The target is a bacterial restriction system protein with an Mrr-like N-terminal domain, and the sequence used may cover just one domain: MIKREELQDWVIAALKESGGSASIAEVARHIWINHENDLLASGELFFTWQYDMRWACTRLRERNIVQAAAESKRGIWTLSRL

The starting binder is an antibody Fv: VH: QVQLVQSGAEVKKPGASVKVSCKASGYTFTRYAMHWVRQAPGQGLEWMGYIYAKKGMTKYNEKFKGKATMTSDTSASTAYMELSSLRSDDTAVYYCAREDVWYWLIDYWGQGTTVTVSS VL: DIVMTQSPSTLSASVGDRVTITCKASQSGFGVYAWYQQKPGKAPKLLISDELEHLSGVPSRFSGSGSGTEFTLTISSLQPDDFATYFCQQFDPGLLTFGQGTKLEIK

Modelled complex:
């Protein structure tokens, strides 16, 4: 059963596979293509996953894994260096 | 090439039911969610809910639980919305609309189906 | 339960004017915002989403901006075809919410 916490790992994987930076829609596409069946089996997460994906990015920014919103273009998520 | 073609206008008495259809073409029906939105005369847009046809998964606006029932027929690429126990304040135009899950937005709308409820 | 409030409800303007329509959400946080145009007797049409870099078939005079709870649609130079009703929309967890609409009328 997929939980909200696993979305952080999916966002990281999407960004890594996109060369460290991607638009929010590109991250969503990567998650959907790779995890559609997991989302369909998840219950409530299927209905909320795009919202939860954006919250996952907020958590990653608080952890300094993703660059802060002020350091990025609008709608672009970028992995932090180091 | 994406098209959503809805069934024709309906005139109903209070207490009756109506079933509106929305036939999709130009895309893989089971890979997108279909929303239903109503617009009462002279009023704004009110979201009713959606169905994701691949598993028949539905989500309803709380206001329409018990009033609206959303179903689909994947072999016909058609979504349905049934309204029960019609009242005069159910008079509205009802739209089906497709959600693009990657952009999380409504990208195509049906032409609308007018349902008039009058005695 | 987020309420989307648009202002103004009606806006009168002339061809060539720059206009701005504002939409406010009742709660802070984030969501995906979109703007729709609706002409009488027609279905709404997507104009702008804050997540789209380019939206095919939408004239460049339409732009959106905003953050937090306040979002705007700007039309830089009104054309005759732009007189319509405009709705903002926000996606919430499992829900959609529309603003009340802004009717843009010829002055």
């Amino acid at each position: 059963m997929i939980k909200r916490e696993e979305l952080q790992d999916w966002v990281i994987a999407a960004l890594k596979e996109s060369g460290g930076s991607a638009s929010i829609a590109e991250v969503a596409r990567h998650i959907w293509i790779n995890h559609e069946n997991d989302l369909l089996a998840s219950g409530e997460l299927f209905f909320t996953w795009q919202y939860d994906m954006r919250w996952a990015c907020t958590r990653l920014r608080e952890r300094n894994i993703v660059q802060a919103a002020a350091e990025s273009k609008r709608g672009i998520w970028t992995l932090s260096r180091l | 090439q994406v098209q959503l073609v809805q069934s024709g206008a309906e005139v109903k008495k209070p207490g009756a039911s109506v079933k509106v259809s929305c036939k999709a073409s130009g895309y893989t029906f089971t890979r997108y969610a279909m929303h239903w939105v109503r617009q009462a005369p002279g009023q704004g847009l009110e979201w009713m809910g959606y169905i994701y046809a691949k598993k028949g998964m539905t989500k309803y606006n709380e206001k329409f639980k018990g009033k609206a029932t959303m179903t689909s027929d994947t072999s016909a690429s058609t979504a349905y919305m049934e309204l029960s126990s019609l009242r005069s304040d159910d008079t509205a135009v009802y739209y089906c609309a497709r959600e693009d899950v990657w952009y999380w937005l409504i990208d195509y709308w049906g032409q609308g189906t007018t349902v008039t409820v009058s005695s | 339960d987020i309420v989307m409030t648009q202002s103004p409800s009606t806006l009168s303007a002339s061809v060539g004017d720059r206009v701005t329509i504002t939409c406010k959400a009742s709660q802070s946080g984030f969501g995906v915002y979109a703007w729709y145009q609706q002409k009488p007797g027609k279905a709404p049409k997507l104009l702008i989403s804050d997540e789209l870099e380019h939206l095919s078939g939408v004239p460049s005079r339409f732009s959106g901006s905003g953050s937090g709870t306040e979002f705007t649609l700007t039309i830089s130079s009104l054309q005759p075809d732009d007189f319509a009703t405009y709705f903002c929309q926000q996606f919430d967890p499992g829900l959609l919410t529309f603003g009340q609409g802004t009717k843009l009328e010829i002055k």

The site is mostly helical. It combines a hydrophobic patch (Trp32, Leu40, Phe46, Phe47), bordered by Glu36 and Glu44, with a mixed aromatic and polar stretch (Trp49, Gln50, Tyr51, Arg54, Trp55). Binder residues are labelled VH or VL and numbered sequentially along each chain; unlabelled residues belong to the target. However plausible, all structures and binding effects here are computed, not measured. Each mutant is made from the best design so far, called the template.

The first mutant combines VH Y103R and VL L55A. VH Tyr103 rests against Ala25, while VL Leu55 has no lasting target contact. The pair yields a binder predicted to grip the target more firmly than the starting design, and it becomes the template. VH Arg103 only grazes Gln50, but neighbouring VH Trp102 gains contact with Ala25 and a backbone hydrogen bond to Gln50, so the benefit may come from a resettled loop.

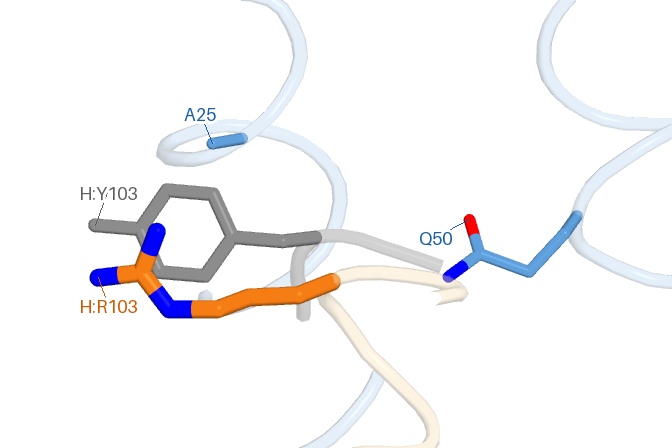
VH Y103R, with the old side chain in gray, the new one in orange, and target Ala25 and Gln50 in blue. Here and below, any dashes link polar atoms that lie close in one sampled model; a bond that most other predictions lack is treated as absent in the text.

VH R31L and VH W104Y replace an arginine with no stable contact and a tryptophan lying against Gln50, Tyr51 and Arg54. In their presence, predicted binding appears greatly diminished, and the template is retained. No reliable bound structure emerges. Tyrosine may cover this surface less well than the larger indole, but there are no contacts to confirm it.

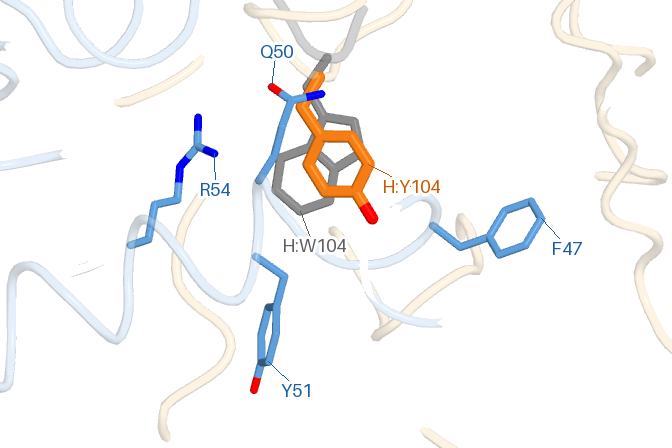
VH W104Y, with target Phe47, Gln50, Tyr51 and Arg54.

VH V101I comes with VL F30Y, V32T and D92A. VH Val101 touches Trp32 and bonds through its backbone to Gln50. VL Phe30 lies against Tyr51, Arg54 and Trp55, VL Val32 meets Arg54, and VL Asp92 has no regular partner. What these mutations do, basically, is boost predicted binding, and all four enter the template. The old contacts persist, while VH Ile101 also reaches Trp49 and VL Tyr30 reaches Thr58. Slightly larger side chains plausibly fill spare room, though no single mutation can be credited.

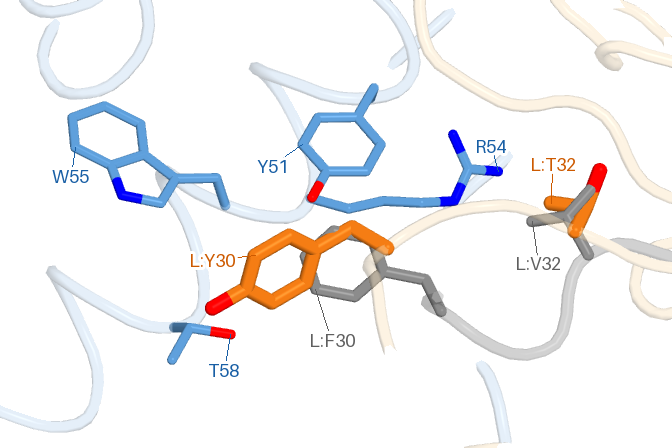
VL F30Y and V32T, with target Tyr51, Arg54, Trp55 and Thr58.

VH W104I and VL D50W alter the tryptophan on Gln50, Tyr51 and Arg54, and an aspartate salt-bridged to Arg74. The takeaway is that predicted binding deteriorates, so neither is kept. VH Ile104 misses Tyr51, VL Trp50 trades the salt bridge for contact with Ile24, and VH Ile101 leaves Trp49. The new hydrophobic contact apparently cannot repay these losses.

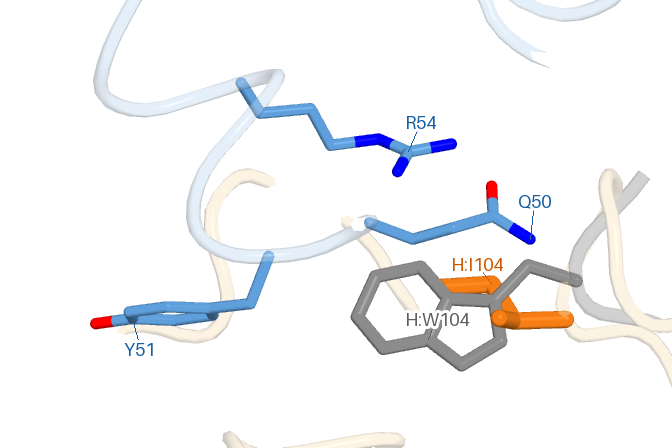
VH W104I, with target Gln50, Tyr51 and Arg54.

VH K59E reverses the charge of a lysine resting on Phe47, and VL G29A changes a glycine that grazes Tyr51. The resulting binder is expected to grip far less firmly than the template and is dropped. VH Glu59 still meets Phe47 and VH Trp102 gains Trp49, but VL Tyr30 loses Arg54 and Trp55, and VL Gly94 loses its backbone hydrogen bond to Phe47. The alanine may displace CDR-L1, and glutamate may be unwelcome near Glu44.

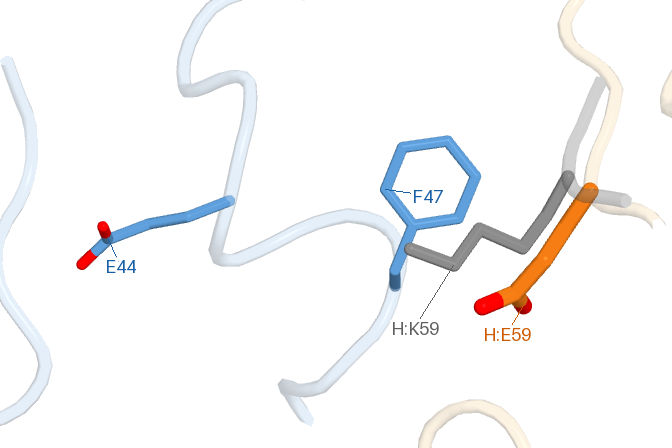
VH K59E, with target Glu44 and Phe47.

VH W102I and VL P93R replace a tryptophan spanning Ala25, Ala28, Arg29 and Trp32, and a proline against Thr48 and Tyr51. With both present, modelled binding appears greatly enhanced, and this mutant becomes the template. VH Ile102 holds Arg29 and Trp32, with a backbone hydrogen bond to Gln50. VL Arg93 keeps the proline's contacts and forms a salt bridge with Asp52, although it approaches the like-charged Arg4 and the bond from VL Gly94 to Phe47 is lost. A more compact CDR-H3, the new charge pair, or both could be responsible.

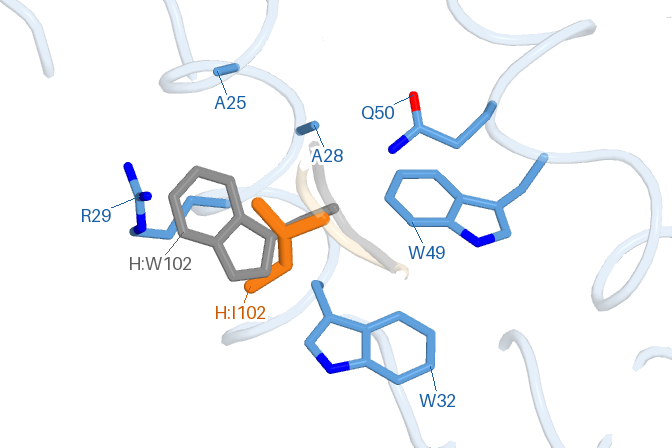
VH W102I, with target Ala25, Ala28, Arg29, Trp32, Trp49 and Gln50.

VH M57K and VL G29L change a methionine lying across Phe46 and Phe47, and the glycine beside Tyr51. In essence, they sharply reduce predicted binding, and the template stands. VH Lys57 retains only Phe46, VL Leu29 still only brushes Tyr51, and VL Arg93 moves away from Arg4, Thr48 and Asp52. A charged side chain probably suits the phenylalanines poorly, and losing the glycine may also matter.

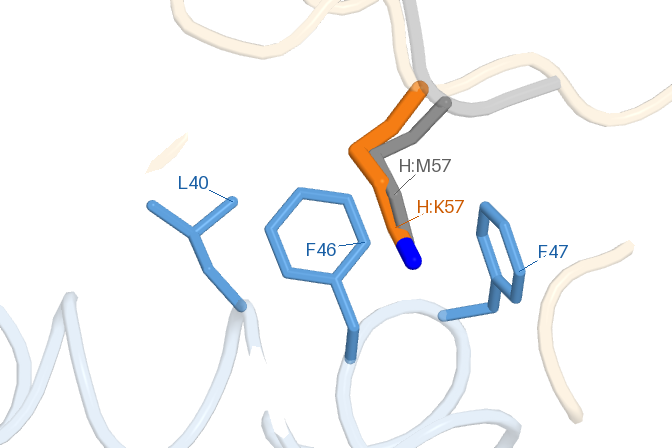
VH M57K, with target Leu40, Phe46 and Phe47.

VH T58V alters a threonine in marginal contact with Phe47, and VH I102K alters the isoleucine on Arg29, Trp32 and Gln50. The upshot is that computed binding deteriorates severely, and both are discarded. The mutant cannot be placed on the target with confidence, so repulsion between the new lysine and Arg29 remains a conjecture.

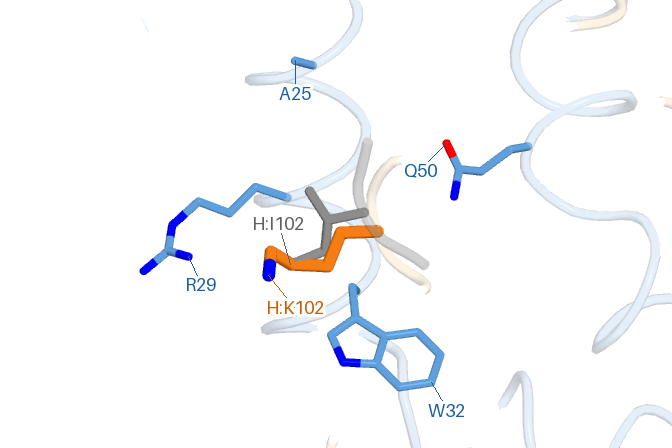
VH I102K, with target Ala25, Arg29, Trp32 and Gln50.

VH I101Y and I102W come with VL G31R and E51W. Between them, the isoleucines contact Arg29, Trp32, Trp49 and Gln50, while VL Gly31 skims Tyr51 and VL Glu51 skims Ile24 and Ala25. The set yields a binder predicted to grip far less firmly than the template, which stays. No dependable complex is found. Four enlargements at once may crowd the interface, although tryptophan at VH 102 is accommodated in earlier templates.

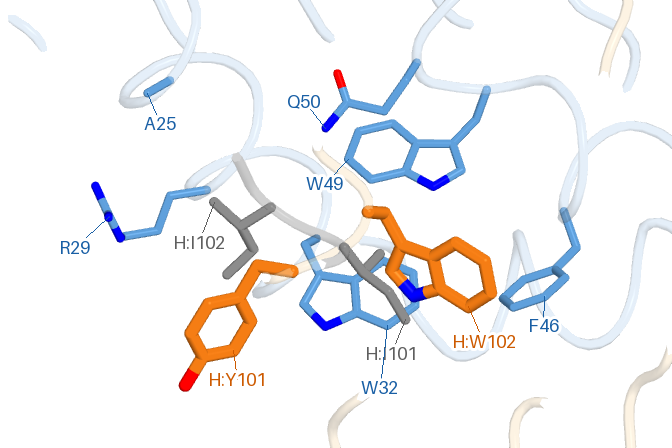
VH I102W and I101Y, laid onto the earlier design's pose, with target Ala25, Arg29, Trp32, Phe46, Trp49 and Gln50.

VH Y52N replaces a tyrosine that touches Trp32, Leu40 and Phe46 and hydrogen-bonds to Glu36, while VH I101H replaces the isoleucine on Trp32 and Trp49. In their presence, predicted binding appears much diminished, and neither is adopted. VH Asn52 touches only Phe46 and Phe47, VH His101 exchanges Trp49 for Phe46, and VH Lys54 gives up its Glu36 salt bridge while gaining Leu40. Two more polar side chains likely cover the hydrophobic patch less well.

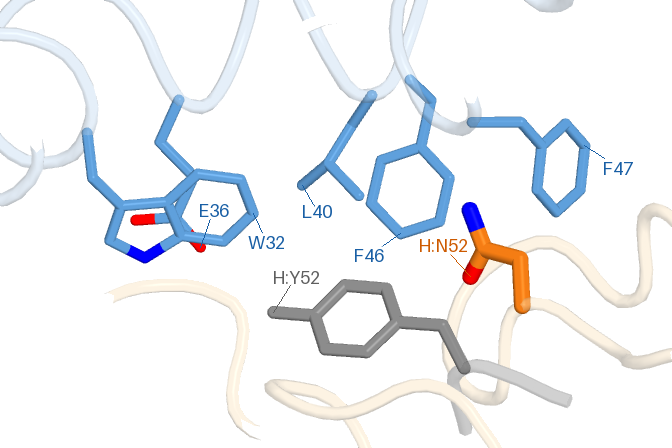
VH Y52N, with target Trp32, Glu36, Leu40, Phe46 and Phe47.

VL Y30M changes the tyrosine along Tyr51, Arg54, Trp55 and Thr58, and VL E51Y changes the glutamate near Ile24 and Ala25. What they do is greatly reduce expected binding, so the template is unchanged. VL Met30 lacks the Thr58 contact and the tyrosine's backbone hydrogen bond to Tyr51. VL Arg93 trades Thr48 and Asp52 for a hydrogen bond to Tyr51. VL Tyr51 settles on Ile24 and Ala25 and bonds to Gln50 and Arg54, yet these additions seemingly cannot offset the disruption.

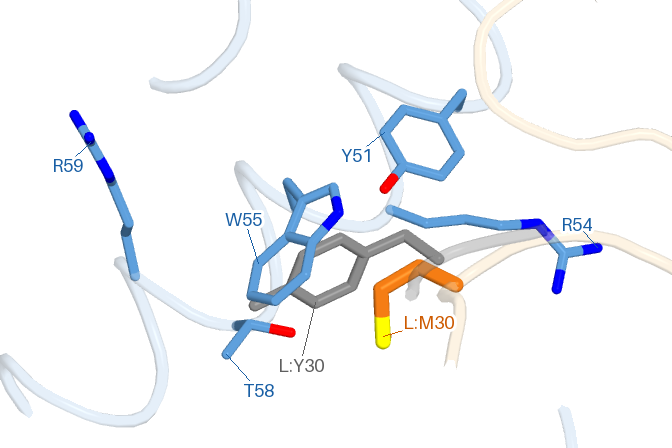
VL Y30M, with target Tyr51, Arg54, Trp55, Thr58 and Arg59.

VH Y52F removes the hydroxyl that bonds to Glu36, and VH W104D replaces the indole on Gln50, Tyr51 and Arg54. Here the takeaway is that modelled binding deteriorates, and the pair is set aside. VH Phe52 keeps its hydrophobic contacts without the hydrogen bond, and VH Asp104 touches only Gln50. Elsewhere, Trp49 and Thr48 contacts disappear as others form with Leu40, Phe47 and Tyr51. Either the missing hydroxyl or the missing indole could explain the decline.

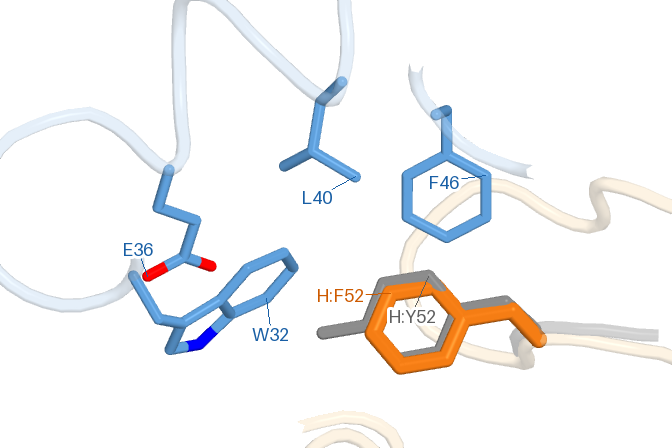
VH Y52F, with target Trp32, Glu36, Leu40 and Phe46.

VH I101P and VL E51F replace the isoleucine on Trp32, Trp49 and Gln50, and the glutamate beside Ile24 and Ala25. They yield a binder computed to grip much less firmly than the template, and are not kept. VH Pro101 retains only Trp32. VL Phe51 meets Ile24 and Arg54, and Arg54 pairs with VL Asp50 while losing VH Trp104. Proline restricts the backbone and has no amide hydrogen, which may explain the lost bond to Gln50.

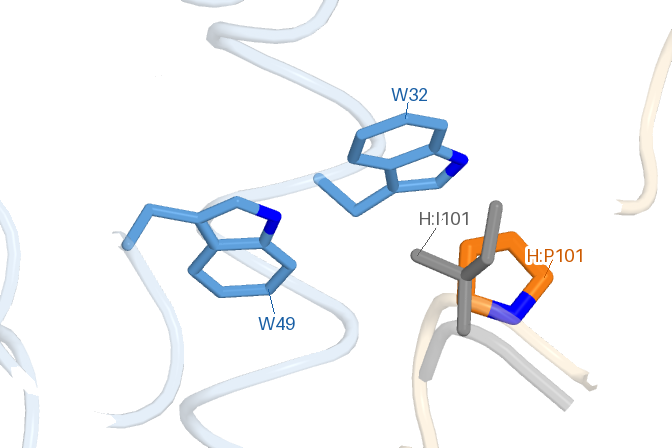
VH I101P, with target Trp32 and Trp49.

VH A33G and VL F91L shrink two residues with no sustained target contact. In their presence, predicted binding appears enhanced, and both join the template. Neither new residue engages the target, but VL Ala92 now meets Tyr51 and VL Gly94 regains its backbone bond to Phe47. VL Arg93 loses Thr48 and Asp52, suggesting that its salt bridge is dispensable. The benefit is presumably indirect, through loop positioning.

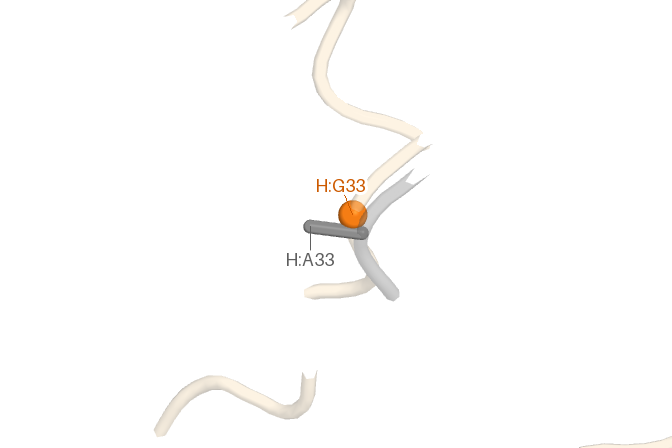
VH A33G, with no target residue near enough to be drawn.

VH W104T and VL A92F change the tryptophan on Gln50, Tyr51 and Arg54, and the alanine on Tyr51. Their basic effect is to reduce predicted binding steeply, so the template stands. VH Thr104 reaches only Gln50, while VL Phe92 stays on Tyr51. New contacts from VH Ile102 to Ala28 and VL Asp50 to Arg54 apparently cannot replace the indole's broad coverage.

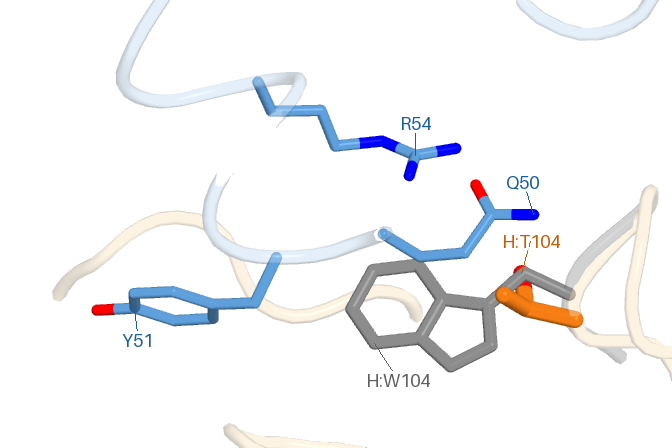
VH W104T, with target Gln50, Tyr51 and Arg54.

VH K59F replaces a lysine that touches Phe47 and now pairs with Glu44, while VH W104E replaces the same tryptophan. The upshot is that expected binding deteriorates greatly, and neither is carried forward. VH Phe59 keeps Phe47 but forfeits the salt bridge. VH Glu104 keeps Gln50 and pairs with Arg54 but leaves Tyr51, suggesting that a complementary charge does not make up for the combined losses.

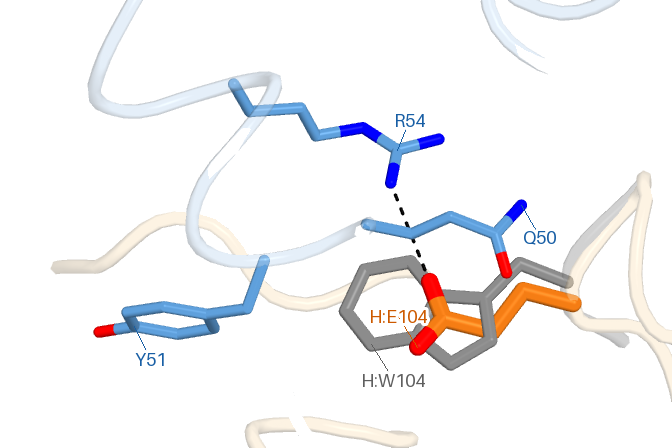
VH W104E, with target Gln50, Tyr51 and Arg54.

VH M57V and VH W104T shorten the methionine on Phe46 and Phe47, and the tryptophan on Gln50, Tyr51 and Arg54. This yields a binder predicted to grip far less firmly than the template, which is retained. No trustworthy binding geometry results; plausibly, both short, branched side chains fail to reach their partners.

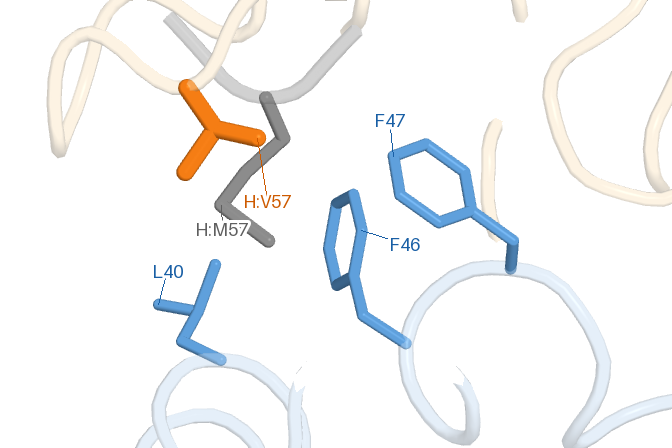
VH M57V, with target Leu40, Phe46 and Phe47.

The best design carries VH A33G, V101I, W102I and Y103R with VL F30Y, V32T, L55A, F91L, D92A and P93R. Its interface is confidently modelled, and it is predicted to bind far better than the starting design.

Its sequence is: VH: QVQLVQSGAEVKKPGASVKVSCKASGYTFTRYGMHWVRQAPGQGLEWMGYIYAKKGMTKYNEKFKGKATMTSDTSASTAYMELSSLRSDDTAVYYCAREDIIRWLIDYWGQGTTVTVSS VL: DIVMTQSPSTLSASVGDRVTITCKASQSGYGTYAWYQQKPGKAPKLLISDELEHASGVPSRFSGSGSGTEFTLTISSLQPDDFATYFCQQLARGLLTFGQGTKLEIK

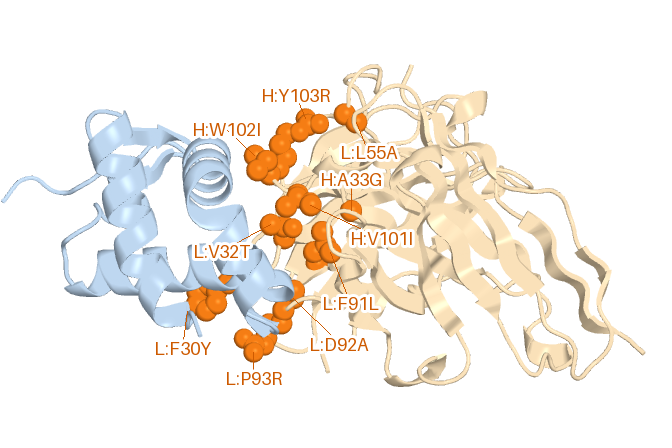
The whole final complex, with the target in pale blue, the binder in pale orange and side chains that differ from the start as orange spheres.

Over the hydrophobic patch, the predictions favor aromatic or long nonpolar side chains: VH Tyr50 on Phe47, VH Met57 across Phe46 and Phe47, and VH Tyr52 among Trp32, Leu40 and Phe46 with its hydrogen bond to Glu36. VH Lys54 and VH Lys59 complement the acidic rim at Glu36 and Glu44. In CDR-H3, they favor isoleucines at VH 101 and 102, with side chains on Trp32 and backbones bonded to Gln50. Around Tyr51 and Arg54, they favor the broad rings of VH Trp104 and VL Tyr30, supported by VL Ala92 and VL Arg93, with the VL Gly94 backbone bonded to Phe47. Smaller residues at VH 33 and VL 91 may help from behind the interface.

The predictions disfavor replacing VH Trp104, placing lysine at VH 57 or 102, putting proline or an aromatic ring at VH 101, and giving up VH Tyr52, VH Lys59 or the ring at VL 30. They also disfavor enlarging VL Gly29 or installing an aromatic residue at VL 51, even when that adds contacts. Because every mutant carries several mutations, each of these preferences is inferred from combinations.